The target is a transthyretin-like family protein from Mesorhabditis belari.

Target sequence: MRIQFFIVAFLLAVQPVTTSNQAIRIAGKLLCSGKSITGRVHLKSGSNFLTRGTLKDVRTEPDGRFELSWSSRWFNWPVAEPKLSIYTDCVVKECRRESKFPLSESNFTSGTEAQLIDLGDIEIRALRWVRYCNYEKGDLT

Starting nanobody, numbered sequentially along the chain: QVQLQESGGGLVQPGGSLRLSCAASGSTISDYSLGWYRQPPGKQREWVATIYDDGETEYADSVKGRFAISRDNAKNTVYLQMNDLKPEDTAVYYCNAHSDYSYSWGQGTQVTVSS

Predicted complex (target, then binder):
Amino acid sequence: MRIQFFIVAFLLAVQPVTTSNQAIRIAGKLLCSGKSITGRVHLKSGSNFLTRGTLKDVRTEPDGRFELSWSSRWFNWPVAEPKLSIYTDCVVKECRRESKFPLSESNFTSGTEAQLIDLGDIEIRALRWVRYCNYEKGDLT
Amino acid sequence: QVQLQESGGGLVQPGGSLRLSCAASGSTISDYSLGWYRQPPGKQREWVATIYDDGETEYADSVKGRFAISRDNAKNTVYLQMNDLKPEDTAVYYCNAHSDYSYSWGQGTQVTVSS
């Protein structure tokens, strides 16, 4: 009995990560001071440069609406610290405003299908942000 | 996880003043951006003001010069001073806290501006 508990605990602690499927679908509308604004929306995972990455990105429609769908492959790492990075011209000159919208890991479903999560109106001026001046060509076009 | 509770709402005449408070518990607010939203009767919730973790503030155009947001990190509290109140300021006012990891709402406090 004691040996079996050690073996089981060890095996559970070393479970492979490669079989996890995750999916998400998100919609929203960008506002700047209550008026629609266009931008780019990046779904990101991780909080540091080793695990950080853009999973998917989209441009908004001309009216500021967006929809973003993503699902993992069997070789993807599990999503950690998910967020939206939203790039707009809201209130900034010369550079972009990078605004962050945190997501929950529970917003992701198991499998390849996800129900739409409508975030509704997203006021860019209400979000934490940094000035983003070092963007690559194409990140904002 | 931060929990938020608004207070200080009430009935006030046009041109009057109110101060709303938002008390936080469960976490300190020093690393949060905090804000106020309002929901007028029959309308969608709209942004009013934000105070960032560095103390910078932003306001909706409709309240600039009349409202002032402030924070007291030692009391774990955010305030909205509302001056020169107008009937169109009538709404339920919600406090919000935002960090890199969480996005939390209070339950709301009613503000009514009428004669």
């Amino acid at each position: 009995m004691r040996i079996q508990f050690f073996i089981v605990a060890f095996l559970l602690a070393v479970q492979p990560v490669t079989t996890s499927n995750q999916a998400i679908r998100i919609a929203g509308k960008l506002l700047c001071s209550g008026k629609s604004i266009t931008g780019r929306v990046h779904l990101k995972s991780g909080s540091n440069f080793l695990t950080r990455g853009t999973l998917k990105d989209v441009r908004t429609e001309p009216d500021g609406r967006f929809e973003l769908s993503w699902s993992s492959r069997w070789f993807n790492w599990p999503v950690a610290e998910p967020k939206l990075s939203i790039y707009t011209d809201c209130v900034v000159k010369e550079c972009r405003r990078e605004s962050k919208f945190p997501l929950s890991e529970s917003n992701f479903t198991s499998g390849t299908e996800a129900q739409l999560i409508d975030l509704g109106d997203i006021e860019i001026r209400a979000l934490r942000w940094v000035r983003y001046c070092n963007y690559e060509k194409g990140d904002l076009t | 996880q931060v929990q938020l509770q608004e207070s200080g709402g009430g009935l006030v005449q046009p041109g009057g003043s109110l101060r709303l408070s938002c008390a936080a518990s469960g976490s300190t607010i020093s690393d949060y951006s905090l804000g106020w939203y309002r929901q007028p009767p029959g309308k969608q919730r709209e942004w009013v003001a934000t105070i960032y973790d560095d103390g910078e503030t932003e306001y909706a155009d409709s309240v600039k010069g009349r409202f002032a947001i402030s924070r007291d990190n030692a009391k774990n509290t955010v305030y909205l001073q509302m001056n020169d109140l107008k009937p169109e300021d009538t709404a339920v006012y919600y406090c919000n806290a935002h960090s890199d990891y969480s996005y939390s709402w209070g339950q709301g406090t009613q503000v009514t501006v009428s004669s």

All structures and outcomes here are computed predictions from modelled interfaces, not measurements.

What happens when the binder takes Y59E in CDR2 and Y103E in CDR3? Predicted affinity decreases sharply from the starting design. Binder Tyr103 rests against target Phe101, while Tyr59 only grazes target Arg125. With the glutamates, the model finds no reliable pose. Replacing an aromatic partner of Phe101 with a charge is a plausible cost, though either swap could be responsible.

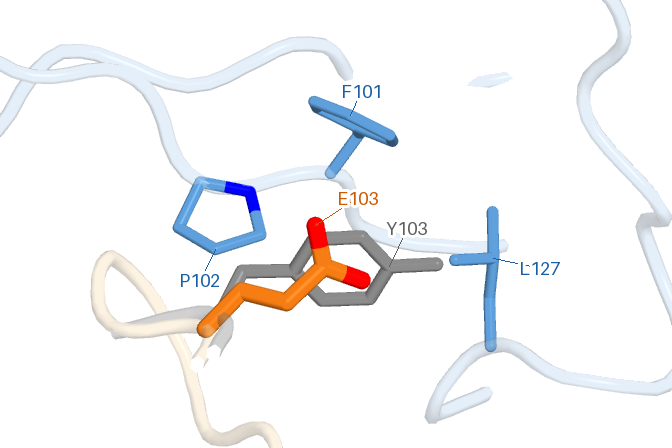
Y103E laid onto the earlier pose near target Phe101, Pro102 and Leu127, with the old side chain gray, the new one orange and target residues blue. Dashes in these pictures mark polar contacts in a single prediction; only those that persist from model to model count as bonds in the text.

How does H98Y in CDR3 fare? It scores below the starting design, which remains the current lead. Binder His98 lies against target Pro102, Leu127 and Arg128 and hydrogen-bonds to the Arg128 backbone. The tyrosine variant has no dependable pose, so the contacts cannot show why the larger ring does worse in this setting.

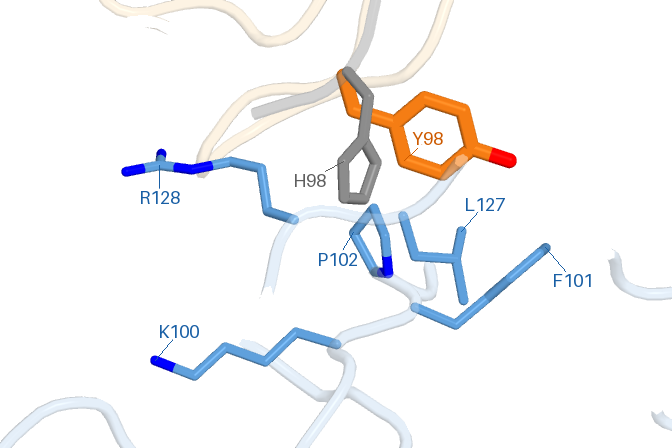
H98Y laid onto the earlier pose, with target Lys100, Phe101, Pro102, Leu127 and Arg128.

What does S102A, also in CDR3, do? Predicted binding is weaker. Binder Ser102 merely brushes target Pro102, yet removing its hydroxyl leaves the complex poorly defined. So light a contact does not explain the loss.

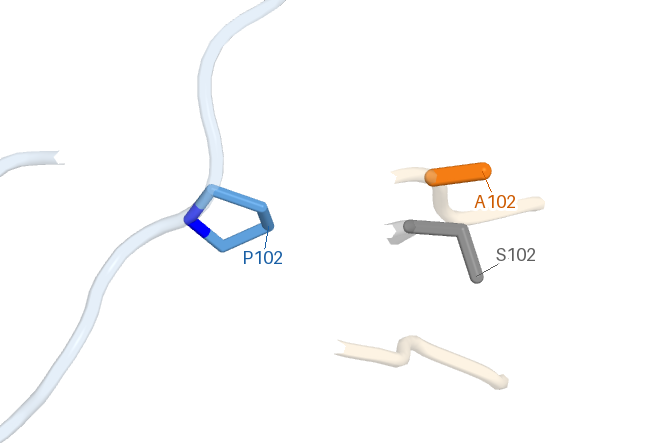
S102A beside target Pro102.

Suppose S33D in CDR1 is paired with E58L in CDR2? The variant is much less likely to bind, by the model. Binder Glu58 forms salt bridges with target Arg97 and Arg125, and binder Ser33 sits at the edge of target Arg128. Leucine cannot pair with those charges, and aspartate adds a charge of its own. No convincing pose emerges, and the effects cannot be separated.

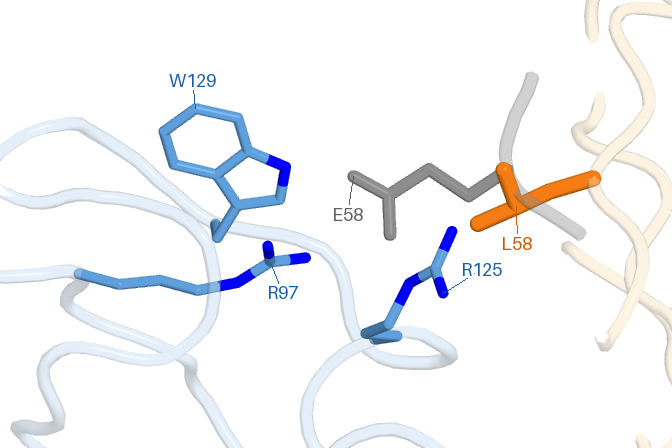
E58L with target Arg97, Arg125 and Trp129.

What comes of D31E in CDR1 with Y101L in CDR3? Predicted affinity decreases. Binder Asp31 touches target Arg128 lightly, whereas Glu31 makes no lasting contact. Binder Tyr101 leans on target Glu81, while Leu101 only skims target Leu103. The salt bridge from binder Glu58 to target Arg97 also disappears. The pair seems to give up contacts and gain little in return.

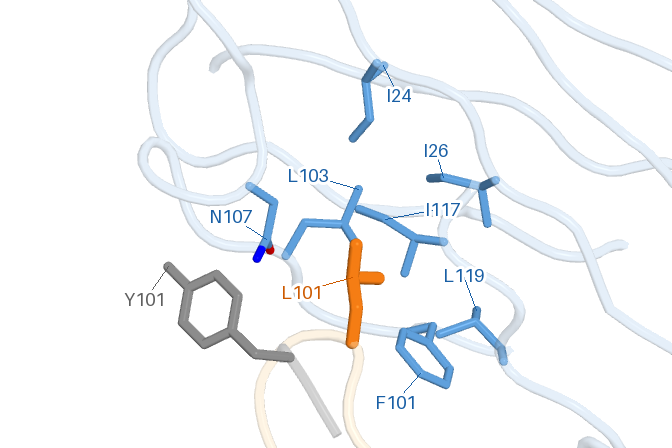
Y101L, with the old binder laid onto the new pose, near target residues including Phe101, Leu103 and Leu119.

How does the model respond to Y52D in CDR2? Predicted binding is about the same, and the current lead stays. Binder Tyr52 hydrogen-bonds to target Arg97 and the Arg125 backbone, and lies against Arg128 and Trp129. With aspartate the pose shifts, and Asp52 forms a salt bridge with target Lys93.

Binder Glu56 now also meets Lys93, binder Asp54 pairs with target Arg96, and binder Ser33 hydrogen-bonds to the backbone of target Ala126. Binder Glu58 loses its bridge to Arg97. The new contacts with this basic patch apparently offset the lost ones.

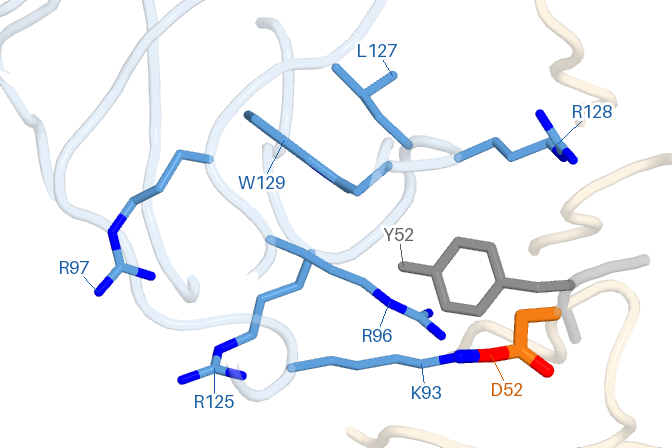
Y52D among target residues including Lys93, Arg96, Arg97, Arg125 and Trp129.

What about T50L in CDR2? It scores far below the current lead. Binder Thr50 sits against Ala126, in a helix of the target, and the leucine variant cannot be placed with confidence. Alanine's small side chain lets a partner come close, so there may be no room for leucine's longer reach.

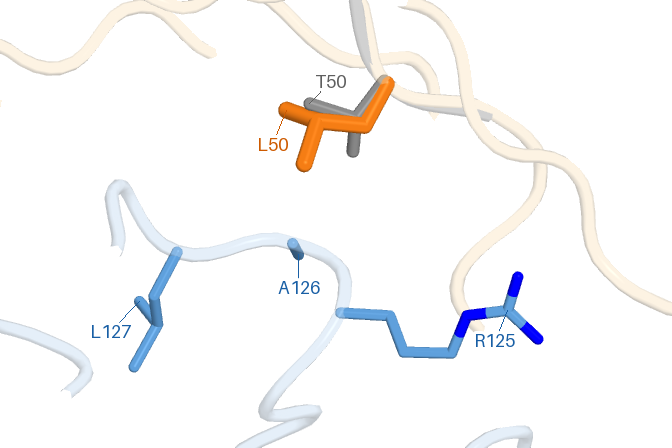
T50L laid onto the earlier pose, with target Arg125, Ala126 and Leu127.

Where does H98E take the design? Predicted binding is much weaker, and no pose is trustworthy. Glutamate might seem a match for target Arg128, but binder His98 hydrogen-bonds to that residue's backbone and also lies against the nonpolar Pro102 and Leu127. A carboxylate is probably costly in such surroundings.

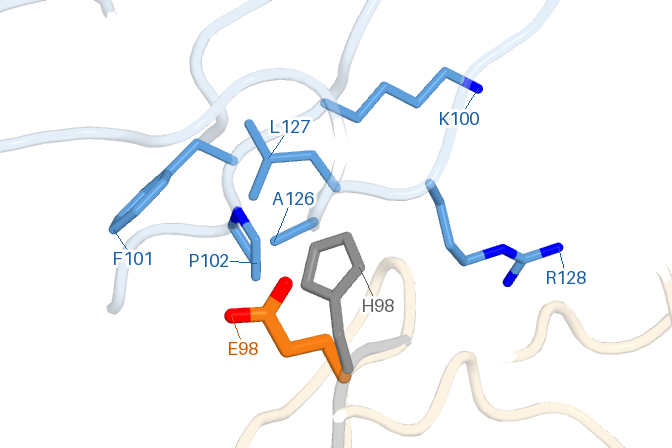
H98E laid onto the earlier pose, with target residues including Pro102, Leu127 and Arg128.

And if E58G accompanies H98W? Predicted affinity decreases steeply, with the binder's position left uncertain. Glycine removes the side chain that pairs with target Arg97 and Arg125 and makes the backbone more flexible. Tryptophan brings a much bulkier ring to the site by target Pro102 and Leu127. Either could be the trouble.

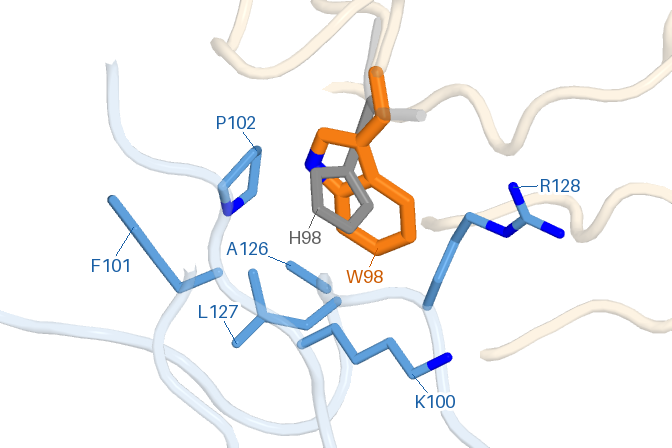
H98W laid onto the earlier pose, with target residues including Phe101, Pro102, Leu127 and Arg128.

What do Y101E and S102R do together in CDR3? The variant is less likely to bind, by the model, and lacks a settled pose. Binder Tyr101 rests on target Glu81, so a glutamate there could be repelled. Arginine puts a long, charged chain where binder Ser102 just reaches target Pro102. Neither swap is tested alone.

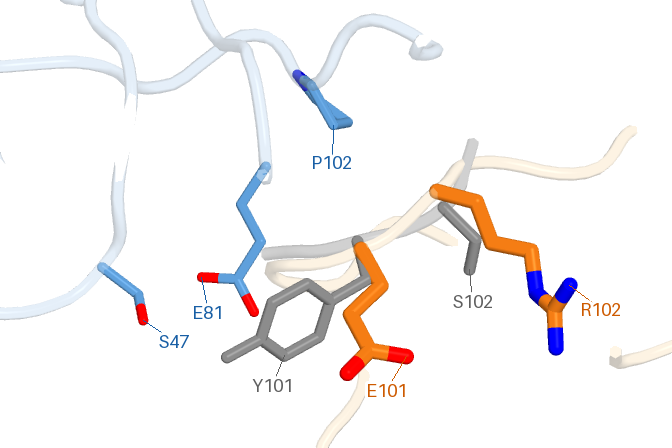
Y101E and S102R laid onto the earlier pose, with target Ser47, Glu81 and Pro102.

How does S99N in CDR3 compare? Predicted affinity increases, and this variant becomes the current lead. Binder Asn99 brushes target Pro102 and Arg128 just as serine does, so the contacts leave the gain unexplained. An effect on the loop's shape is possible.

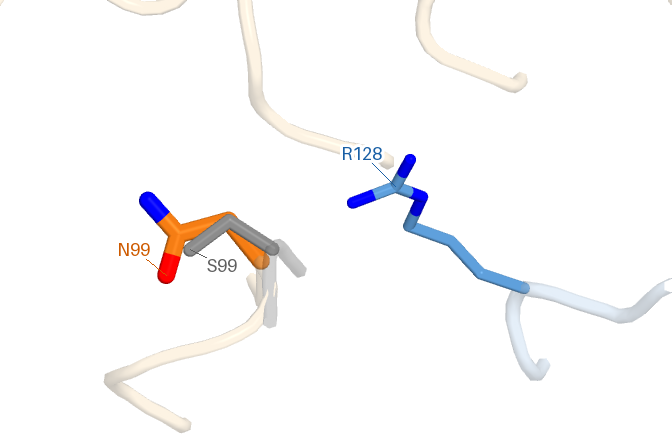
S99N beside target Arg128.

What does H98Y do with Asn99 beside it? It scores far below the current lead. Binder His98 lies against target Leu127 and hydrogen-bonds to the Arg128 backbone. Tyr98 instead bonds to the Ala126 backbone and packs against Ala126 and Leu127, and the pose shifts.

Binder Tyr37, in the framework, gains contact with target Glu123. But binder Trp47 and Thr50 come away from Ala126, and binder Tyr52 loses its hydrogen bond to target Arg97. Here the larger ring seems to fit only at the expense of other contacts.

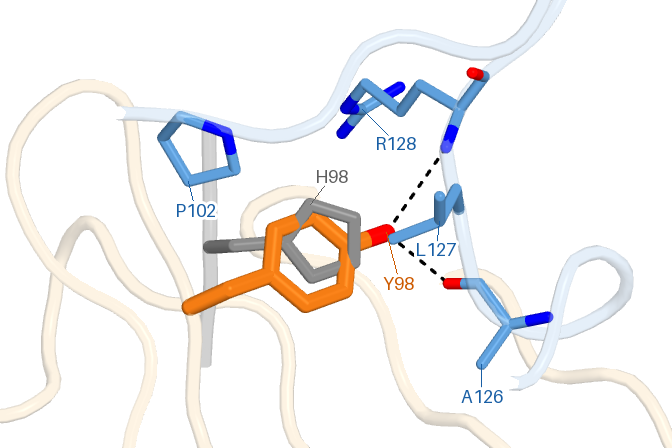
H98Y with target Pro102, Ala126, Leu127 and Arg128.

What is the effect of E58A in CDR2? Predicted binding is stronger, and the swap joins Asn99 in the current lead. Binder Glu58 pairs with target Arg97 and Arg125, whereas Ala58 hardly reaches Arg125. The salt bridges are therefore dispensable in the model, although the contacts do not show why alanine does better. In general, surface salt bridges can repay little of the cost of shedding water and fixing long side chains in place.

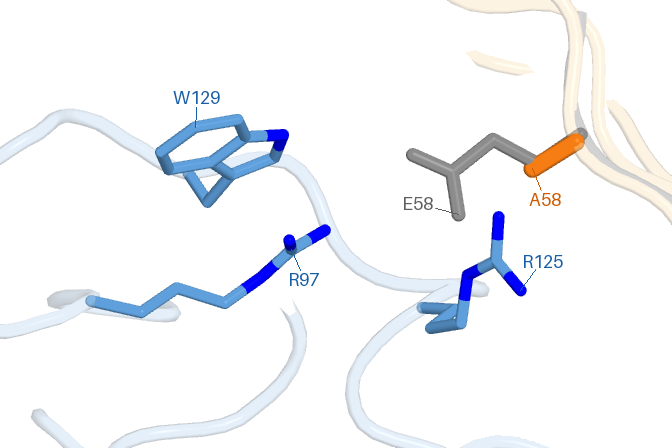
E58A with target Arg97, Arg125 and Trp129.

How do A58D and N99Y fare as a pair? The variant is far less likely to bind, by the model, and has no reliable pose. Aspartate restores a negative charge near target Arg125, on a shorter arm than glutamate's. Tyrosine adds a large ring where binder Asn99 skims target Pro102 and Arg128. The loss cannot be assigned to either alone.

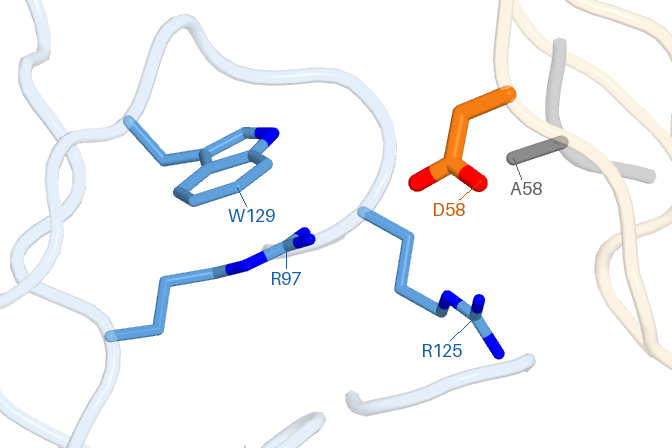
A58D with target Arg97, Arg125 and Trp129.

What follows from D54E in CDR2? Predicted affinity is essentially unchanged, and the current lead keeps Asp54. Neither side chain holds a steady contact with the target, so lengthening it while keeping the charge probably matters little.

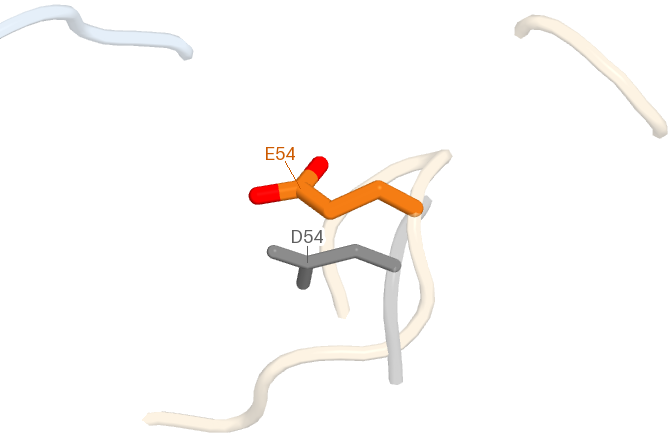
D54E, with no target residue close enough to be drawn.

What does Y52K bring to CDR2? Predicted binding is far weaker, and the model cannot settle on a pose. Binder Tyr52 hydrogen-bonds to target Arg97 and the Arg125 backbone and rests on Trp129. Lysine loses the ring and brings a positive charge toward those arginines. Since aspartate is tolerated here in an earlier design, through a shifted pose, repulsion is a likelier cause than loss of the ring alone.

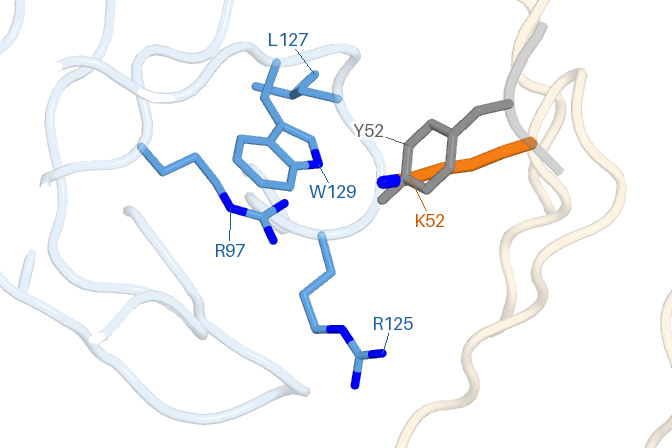
Y52K with target Arg97, Arg125, Leu127 and Trp129.

What if H98Y is combined with N99S, which restores the original serine? The variant scores above the current lead and takes its place. Binder Tyr98 gives up histidine's hydrogen bond to the backbone of target Arg128 and spreads across target Phe101, Pro102, Ala126 and Leu127, a nonpolar surface suited to an aromatic ring. Binder Ser99 keeps the light touch on Pro102 and Arg128.

Elsewhere, binder Ser33 gains a hydrogen bond to the Ala126 backbone, and binder Asp100 forms a salt bridge with target Lys100. Binder Trp47 leaves Ala126 and meets the target's own Ser33. The swaps come together, so neither gets sole credit. Still, this sequence differs from the first H98Y variant only by Ala58, suggesting that the value of Tyr98 depends on position 58.

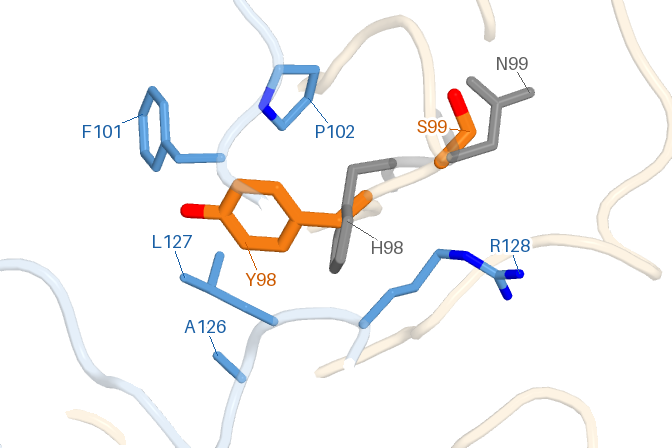
H98Y and N99S with target Phe101, Pro102, Ala126, Leu127 and Arg128.

This is the best design overall. It differs from the start only by E58A and H98Y, has a confidently modelled interface and is predicted to bind much more strongly.

Final sequence: QVQLQESGGGLVQPGGSLRLSCAASGSTISDYSLGWYRQPPGKQREWVATIYDDGETAYADSVKGRFAISRDNAKNTVYLQMNDLKPEDTAVYYCNAYSDYSYSWGQGTQVTVSS

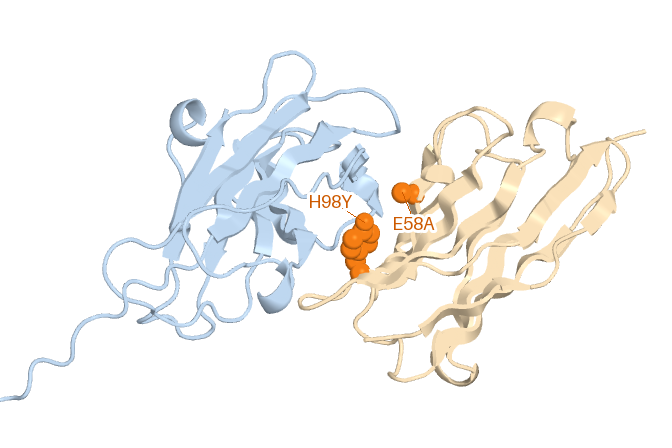
The whole final complex, with the target pale blue, the binder pale orange and the side chains that differ from the start as orange spheres.

The predictions favor a binder that covers the target's stretch from Arg125 to Trp129 along with Phe101 and Pro102. Aromatic side chains serve the nonpolar part, with binder Tyr98 and Tyr103 on Phe101 and Pro102. Binder Tyr52 combines packing on Trp129 with hydrogen bonds to Arg97 and the Arg125 backbone. Target Ala126 is met by binder Tyr37, a compact Thr50 and the hydrogen-bonding Ser33, while binder Trp47 covers target Glu123 and Arg125.

Acidic partners appear where binder Asp53 and Asp100 reach target Arg128, and Asp100 also reaches target Lys100. Yet at binder position 58, alanine is favored over a salt-bridging glutamate. Tyr98 is favored only in the company of Ala58 and Ser99, so these residues are best kept together.

On the binder, the predictions argue against leucine at 50, lysine at 52, glutamate at 98 and alanine at 102. Replacing Tyr101 or Tyr103 also looks risky, though that evidence comes only from paired swaps.